Side-chain variants of a minibinder against CutA

The target is the divalent-cation tolerance protein CutA from Alphaproteobacteria.

Target sequence: MTKALLAYTTISDGEEARKLAHLLLTERIIACANILPPHQAIYRDDEDIHEGFEVGLLLKLLPDQETSLRAAIAKYHPYDIPAFLVWDAQTTTQFHEFLKTSCG

Starting binder sequence: GRELSPDEKKNRHLRRRYLRRMRKLERVAAEETDLPVKLYFISRIISNAKEFIREARESALPGELRPNIESAERKVAEYKALYARLSQ

Here is the predicted structure of the unmutated complex.
């Protein structure tokens, strides 16, 4: 098993998610993006608690691309303060090779 | 005491969120010199405005947001024209 990175962000809808994912793939910052089904988000905005719908975007990349991904999310994500969460993951040698050829 | 109603608070939230996202998107689009990336941000501006128009029209008090809707509609038209011109 070799190391990979999973990253998670949320965005308005599937169209917005597609546009962001395509840009990240074109820039070779990620190897794969999963656009998840819409979900209800409940969150605080300074004064009040609000509800809305968003889609999740699950990103697969190499650990050494995390800094590039963080910068790209800050630049390209349409939100003022986008969610950005990362997890370390174990993967197979073959999938790690796919990540290496797709990122960077 | 004159607190905003729940529906008025929802409208305020929709407007503030729209304006915050628009401010970021317009700034980064204006600063960008790489045409494909600039066009990407212009498309995001258009989508942000269209999303706000839809949400504002669906709100419980859409009349309160009418000036904001009209302003967003002008943004859509202006940025669609810009997108077309830059894509030539």
């Amino acid at each position: 098993m070799t190391k990979a990175l999973l990253a998670y962000t949320t965005i308005s809808d599937g169209e917005e998610a597609r546009k962001l994912a395509h840009l990240l793939l074109t820039e070779r910052i990620i190897a794969c993006a999963n656009i998840l089904p819409p979900h209800q988000a409940i969150y605080r905005d300074d004064e009040d608690i609000h509800e809305g719908f968003e889609v999740g975007l699950l990103l697969k990349l190499l650990p050494d691309q995390e800094t590039s991904l963080r910068a790209a999310i800050a630049k390209y994500h349409p939100y003022d303060i986008p969610a950005f969460l990362v997890w370390d993951a174990q993967t197979t040698t073959q999938f790690h090779e796919f990540l290496k050829t797709s990122c960077g | 005491g004159r607190e905003l109603s729940p529906d008025e608070k929802k409208n305020r939230h929709l407007r503030r969120r729209y304006l915050r996202r628009m401010r970021k998107l317009e700034r980064v689009a204006a600063e960008e010199t790489d045409l494909p990336v600039k066009l990407y941000f212009i498309s995001r501006i258009i989508s942000n405005a269209k999303e706000f128009i839809r949400e504002a029209r669906e709100s419980a008090l859409p009349g309160e947001l009418r000036p904001n809707i009209e302003s967003a509609e002008r943004k859509v038209a202006e940025y669609k024209a810009l997108y077309a011109r830059l894509s030539q």

All structures and outcomes described here are computed predictions, not laboratory measurements.

The first candidate carries R44E, which is expected to reduce affinity relative to the starting design, the initial reference. R44, on the binder's second helix, lies against target E16 and K19 and forms a salt bridge with E16. The glutamate variant cannot be placed reliably on the target, plausibly because it brings a negative charge up to E16. The reference keeps R44.

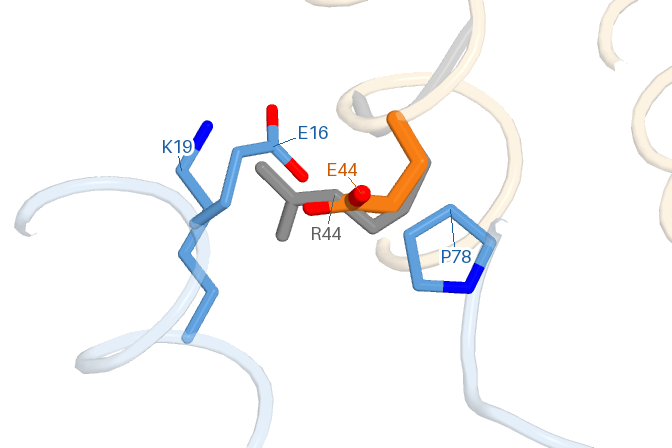
R44E overlaid on the earlier design's pose, with the old side chain in gray, the new one in orange and target E16, K19 and P78 in blue. Throughout, dashed lines are the polar contacts of just the one model drawn; the text counts only contacts that most of the models share.

With V28H, the modelled interaction gets stronger. V28, on the binder's first helix, has no consistent partner, whereas histidine rests against target K75. Binder V37 loses its contact with target Y76, but the longer reach of the histidine ring appears to outweigh this. The candidate becomes the reference.

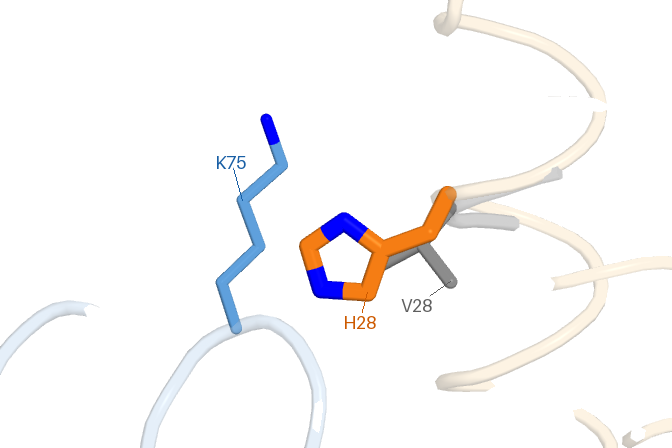
V28H beside target K75.

F41I is expected to reduce affinity sharply. F41, on the binder's second helix, packs against target K75 and Y76, and with isoleucine no dependable binding mode emerges. A shorter side chain that branches next to the backbone probably cannot cover the same surface. The mutation is dropped.

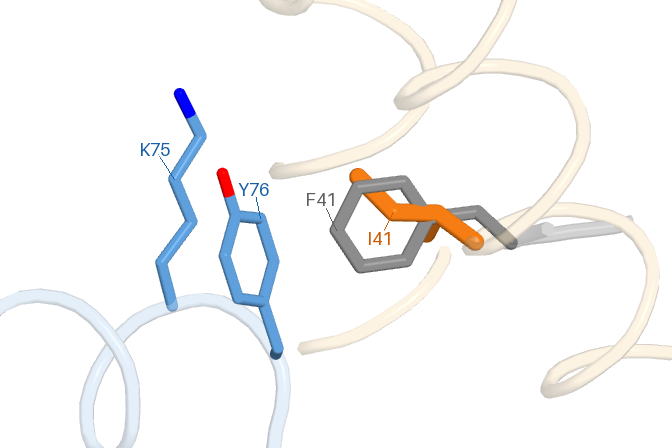
F41I with target K75 and Y76.

L25F makes the modelled interaction much weaker. L25, on the binder's first helix, sits against target P78, while the phenylalanine variant has no well-defined position on the target. Both side chains are hydrophobic, so the likely difficulty is fitting a larger, rigid ring against the proline. Leucine stays.

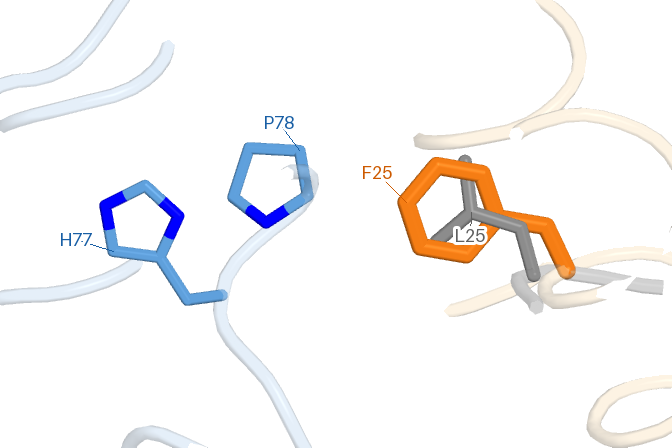
L25F near target H77 and P78.

A large loss of affinity is expected from F41V. The binder's ring no longer lies across target K75 and Y76, and the arrangement of the complex becomes uncertain. Valine shares the branching of isoleucine and is smaller still, which suggests that hydrophobicity without sufficient reach is inadequate here. F41 is retained.

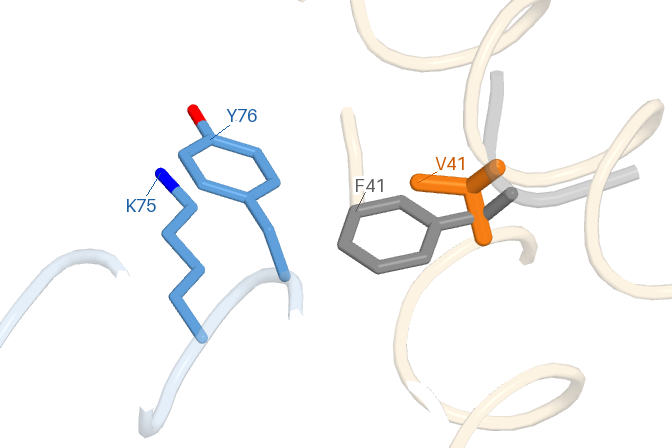
F41V with target K75 and Y76.

R44M is expected to enhance affinity greatly. In the reference, binder R44 packs against target E16, K19 and P78, and engages E16 through a salt bridge and a hydrogen bond to its backbone. Methionine keeps the packing and gives up the polar bonds. Elsewhere, binder Y40 and S43 come to rest on target L20 and K19 respectively, and binder R21 gains a hydrogen bond to target S12.

The site seems to suit a flexible, uncharged chain, perhaps because the salt bridge does not repay the cost of removing water from arginine. R44M joins V28H in the reference.

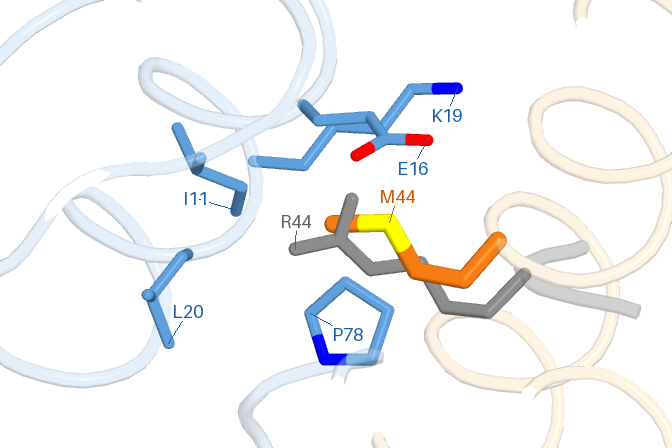
R44M among target I11, E16, K19, L20 and P78.

The modelled interaction gets far weaker with E32S. E32, in the loop between the binder's first and second helices, forms a salt bridge with target K75. Serine is short and neutral, and the candidate yields no trustworthy pose. The charge pair may help anchor this end of the interface, and E32 is kept.

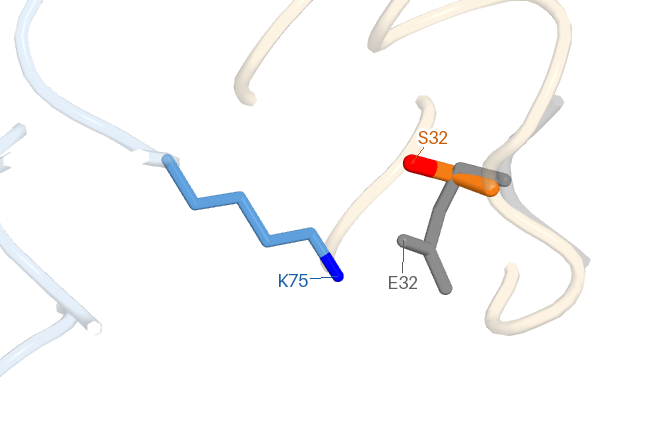
E32S overlaid on the earlier design's pose, beside target K75.

H13Q is expected to reduce affinity. H13, on the binder's first helix, hydrogen-bonds to target Y43 and D45 and nestles against them and H50. Glutamine only grazes target D45, D48, I49 and H50. Binder R12 and R20 lose their salt bridges to target D48 and D45, and binder R17 shifts its hydrogen bond from target Y43 to H50. New hydrogen bonds from binder S43 and S47 to target K19 apparently do not compensate. The histidine ring, which may organize this polar network, stays.

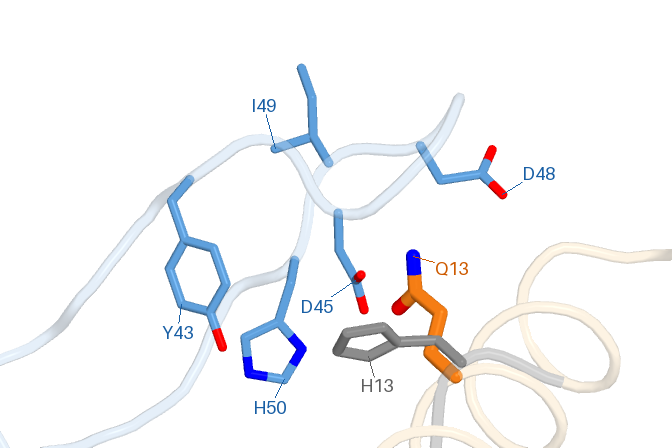
H13Q with target Y43, D45, D48, I49 and H50.

E51R weakens the modelled interaction considerably. E51, on the binder's second helix, hydrogen-bonds to target S12 but lies close to the like charge of target E16. Although reversing the charge might seem helpful, the arginine variant has no reliable placement. Loss of the S12 bond or the added bulk could be responsible, but the contacts do not settle it. The reference is unchanged.

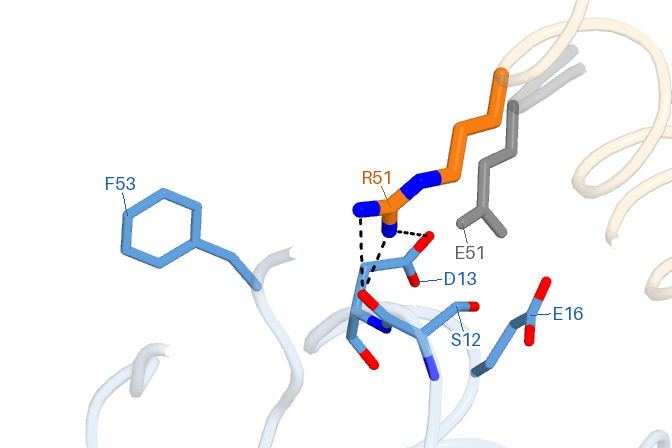
E51R near target S12, D13, E16 and F53.

For F41L, the expected effect is reduced affinity. Leucine keeps the binder's packing on target Y76 but not the contact that F41 makes with target K75. Binder H28 gains a hydrogen bond to the K75 backbone and binder V37 meets Y76, while binder D34 approaches the like-charged target E27 and binder R21 loses its bond to target S12. Leucine seems to mimic the ring better than isoleucine or valine does, though incompletely, and is not adopted.

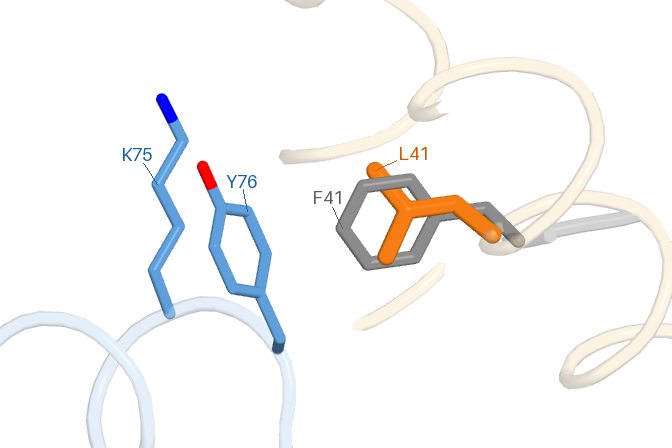
F41L with target K75 and Y76.

S5T leaves the modelled interaction about the same. The position lies in a loop near the binder's N-terminus, where neither serine nor threonine makes a lasting contact with the target. The reference keeps S5.

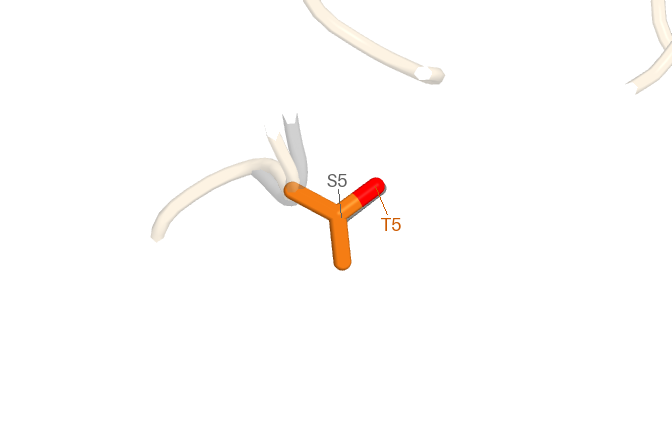
S5T, with no target residue close enough to be drawn.

R21L is expected to reduce affinity markedly. R21, on the binder's first helix, lies against target Y79 and hydrogen-bonds to target S12. Leucine touches target P78 and Y79 but cannot make that bond. The packing of binder H28 on target K75 and the hydrogen bond from binder S47 to target E16 also disappear. Arginine's length and polar tip appear to matter more than extra nonpolar contact, and R21 remains.

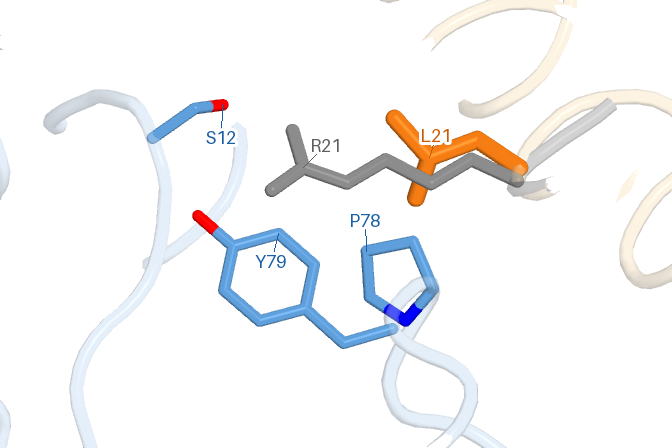
R21L with target S12, P78 and Y79.

V37K strengthens the modelled interaction. V37, on the binder's second helix, only brushes target L23, E27 and Y76. Lysine lays its hydrocarbon chain against Y76 and forms a salt bridge with E27, a likely match for a spot where an aromatic ring adjoins an acid. The mutation is carried forward with V28H/R44M.

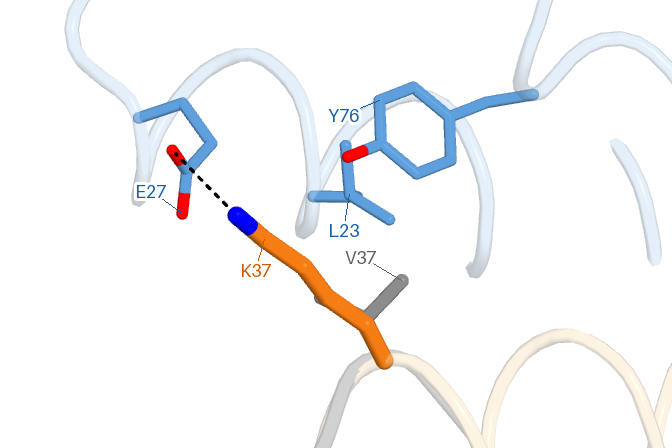
V37K with target L23, E27 and Y76.

In this new reference, F41L is expected to leave affinity essentially unchanged. Leucine again touches target Y76 and not K75. Binder H28 hydrogen-bonds to the K75 backbone, binder E32 hydrogen-bonds to Y76, and binder R21 gains a salt bridge with target D80. Only V37K distinguishes this candidate from the earlier F41L variant, so the lysine seems to make the ring less necessary. With no clear gain, F41 stays.

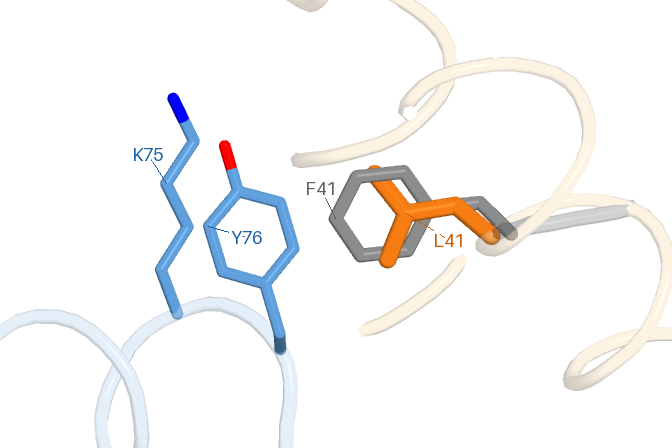
F41L beside target K75 and Y76.

The reversion M44R makes the modelled interaction much weaker. Arginine preserves the packing on target E16, K19 and P78 and recovers its polar bonds to E16. Binder S47 gains a hydrogen bond to K19 but no longer packs against E16, and binder Y40 and S43 lose their respective contacts with target L20 and K19. This supports the inference that methionine lets the second helix settle more closely, and M44 is kept.

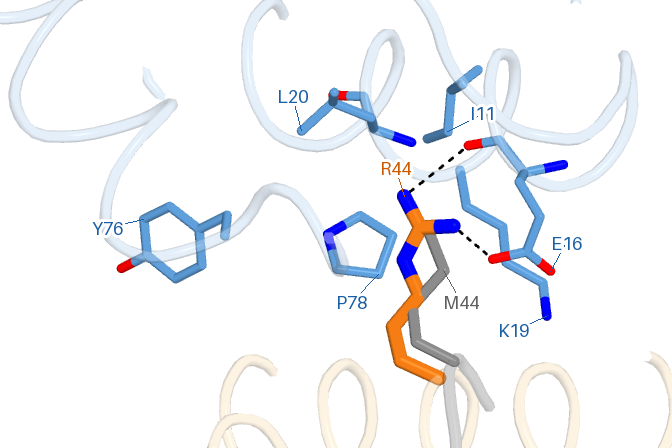
M44R among target I11, E16, K19, L20, Y76 and P78.

Little change in affinity is expected from H28N. Binder H28 leans on target K75, whereas asparagine hydrogen-bonds to that residue's backbone. Either way of engaging K75 appears to serve, and the reference retains histidine.

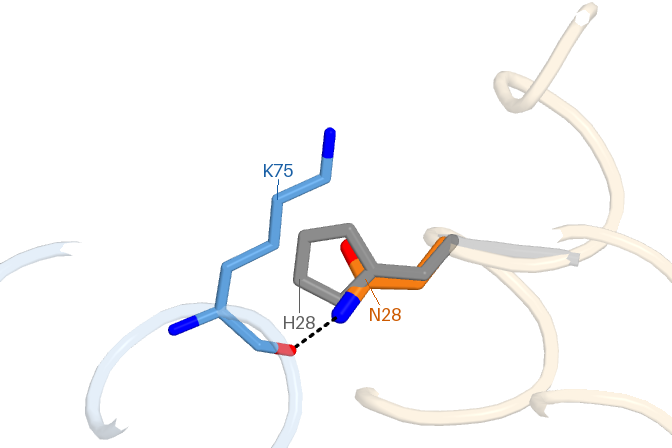
H28N beside target K75.

With K37L, the modelled interaction gets weaker. Leucine packs against target L23 and Y76 but forfeits the salt bridge to target E27. Binder Y40 also loses contact with target L20, and binder M44 with target P78. Nonpolar contact alone seems a poorer fit here than the charge pair, so K37 stays.

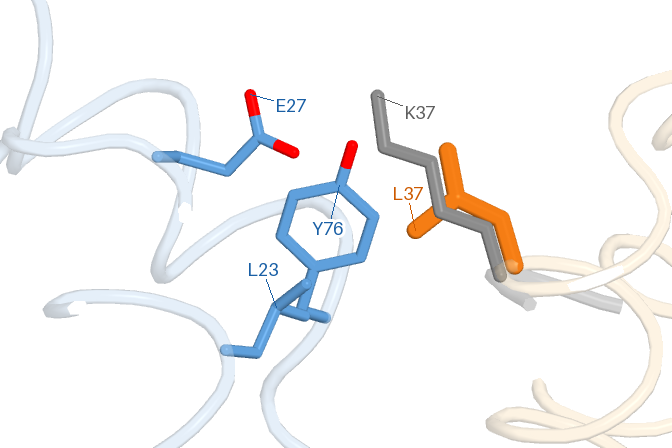
K37L with target L23, E27 and Y76.

K37Y is expected to reduce affinity severely. Binder K37 pairs with target E27 and lies along target Y76, whereas the tyrosine variant cannot be positioned with confidence. Tyrosine lacks the positive charge, and its rigid bulk may also crowd the site, which would explain a larger loss than with leucine. It is not adopted.

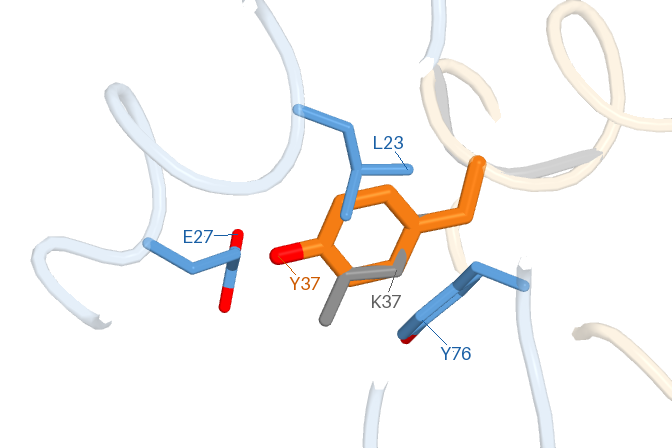
K37Y overlaid on the earlier design's pose, with target L23, E27 and Y76.

The best design in the series is V28H/V37K/R44M. Its interface is confidently predicted, and its modelled interaction is much stronger than that of the starting design.

Final binder sequence: GRELSPDEKKNRHLRRRYLRRMRKLERHAAEETDLPKKLYFISMIISNAKEFIREARESALPGELRPNIESAERKVAEYKALYARLSQ

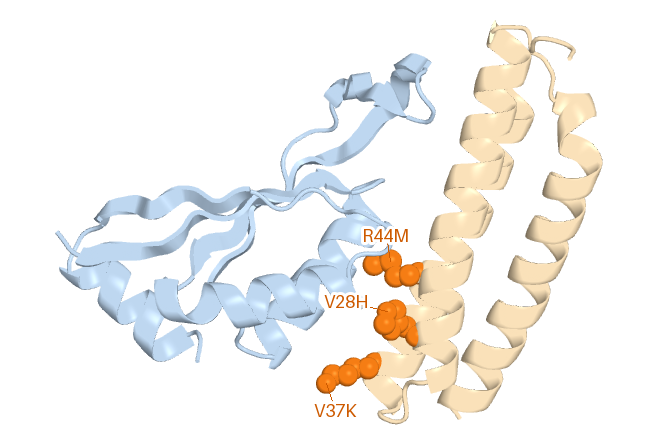
The whole final complex, with the target in pale blue, the binder in pale orange and the side chains that differ from the start as orange spheres.

Against this target, the predictions favor a closely fitted nonpolar center. On the binder, that means methionine at 44 against target E16, K19 and P78, leucine at 25 against P78, and phenylalanine at 41 against target K75 and Y76, with leucine tolerated at 41 when binder K37 is present. Binder Y40, lying on target K19, L20, L23 and Y76, and binder K24, bonded to the target backbone at A74, H77 and Y79, also belong to the modelled interface, although no candidate tests them.

Around that center, the predictions favor polar side chains with specific partners: binder K37 for target E27, binder E32 and a histidine or asparagine at 28 for target K75, and binder H13 for target Y43 and D45. They also favor keeping binder R21 on target Y79 and binder E51 by target S12. The binder substitutions they disfavor are arginine or glutamate at 44, isoleucine or valine at 41, phenylalanine at 25, leucine or tyrosine at 37, leucine at 21, glutamine at 13, serine at 32 and arginine at 51.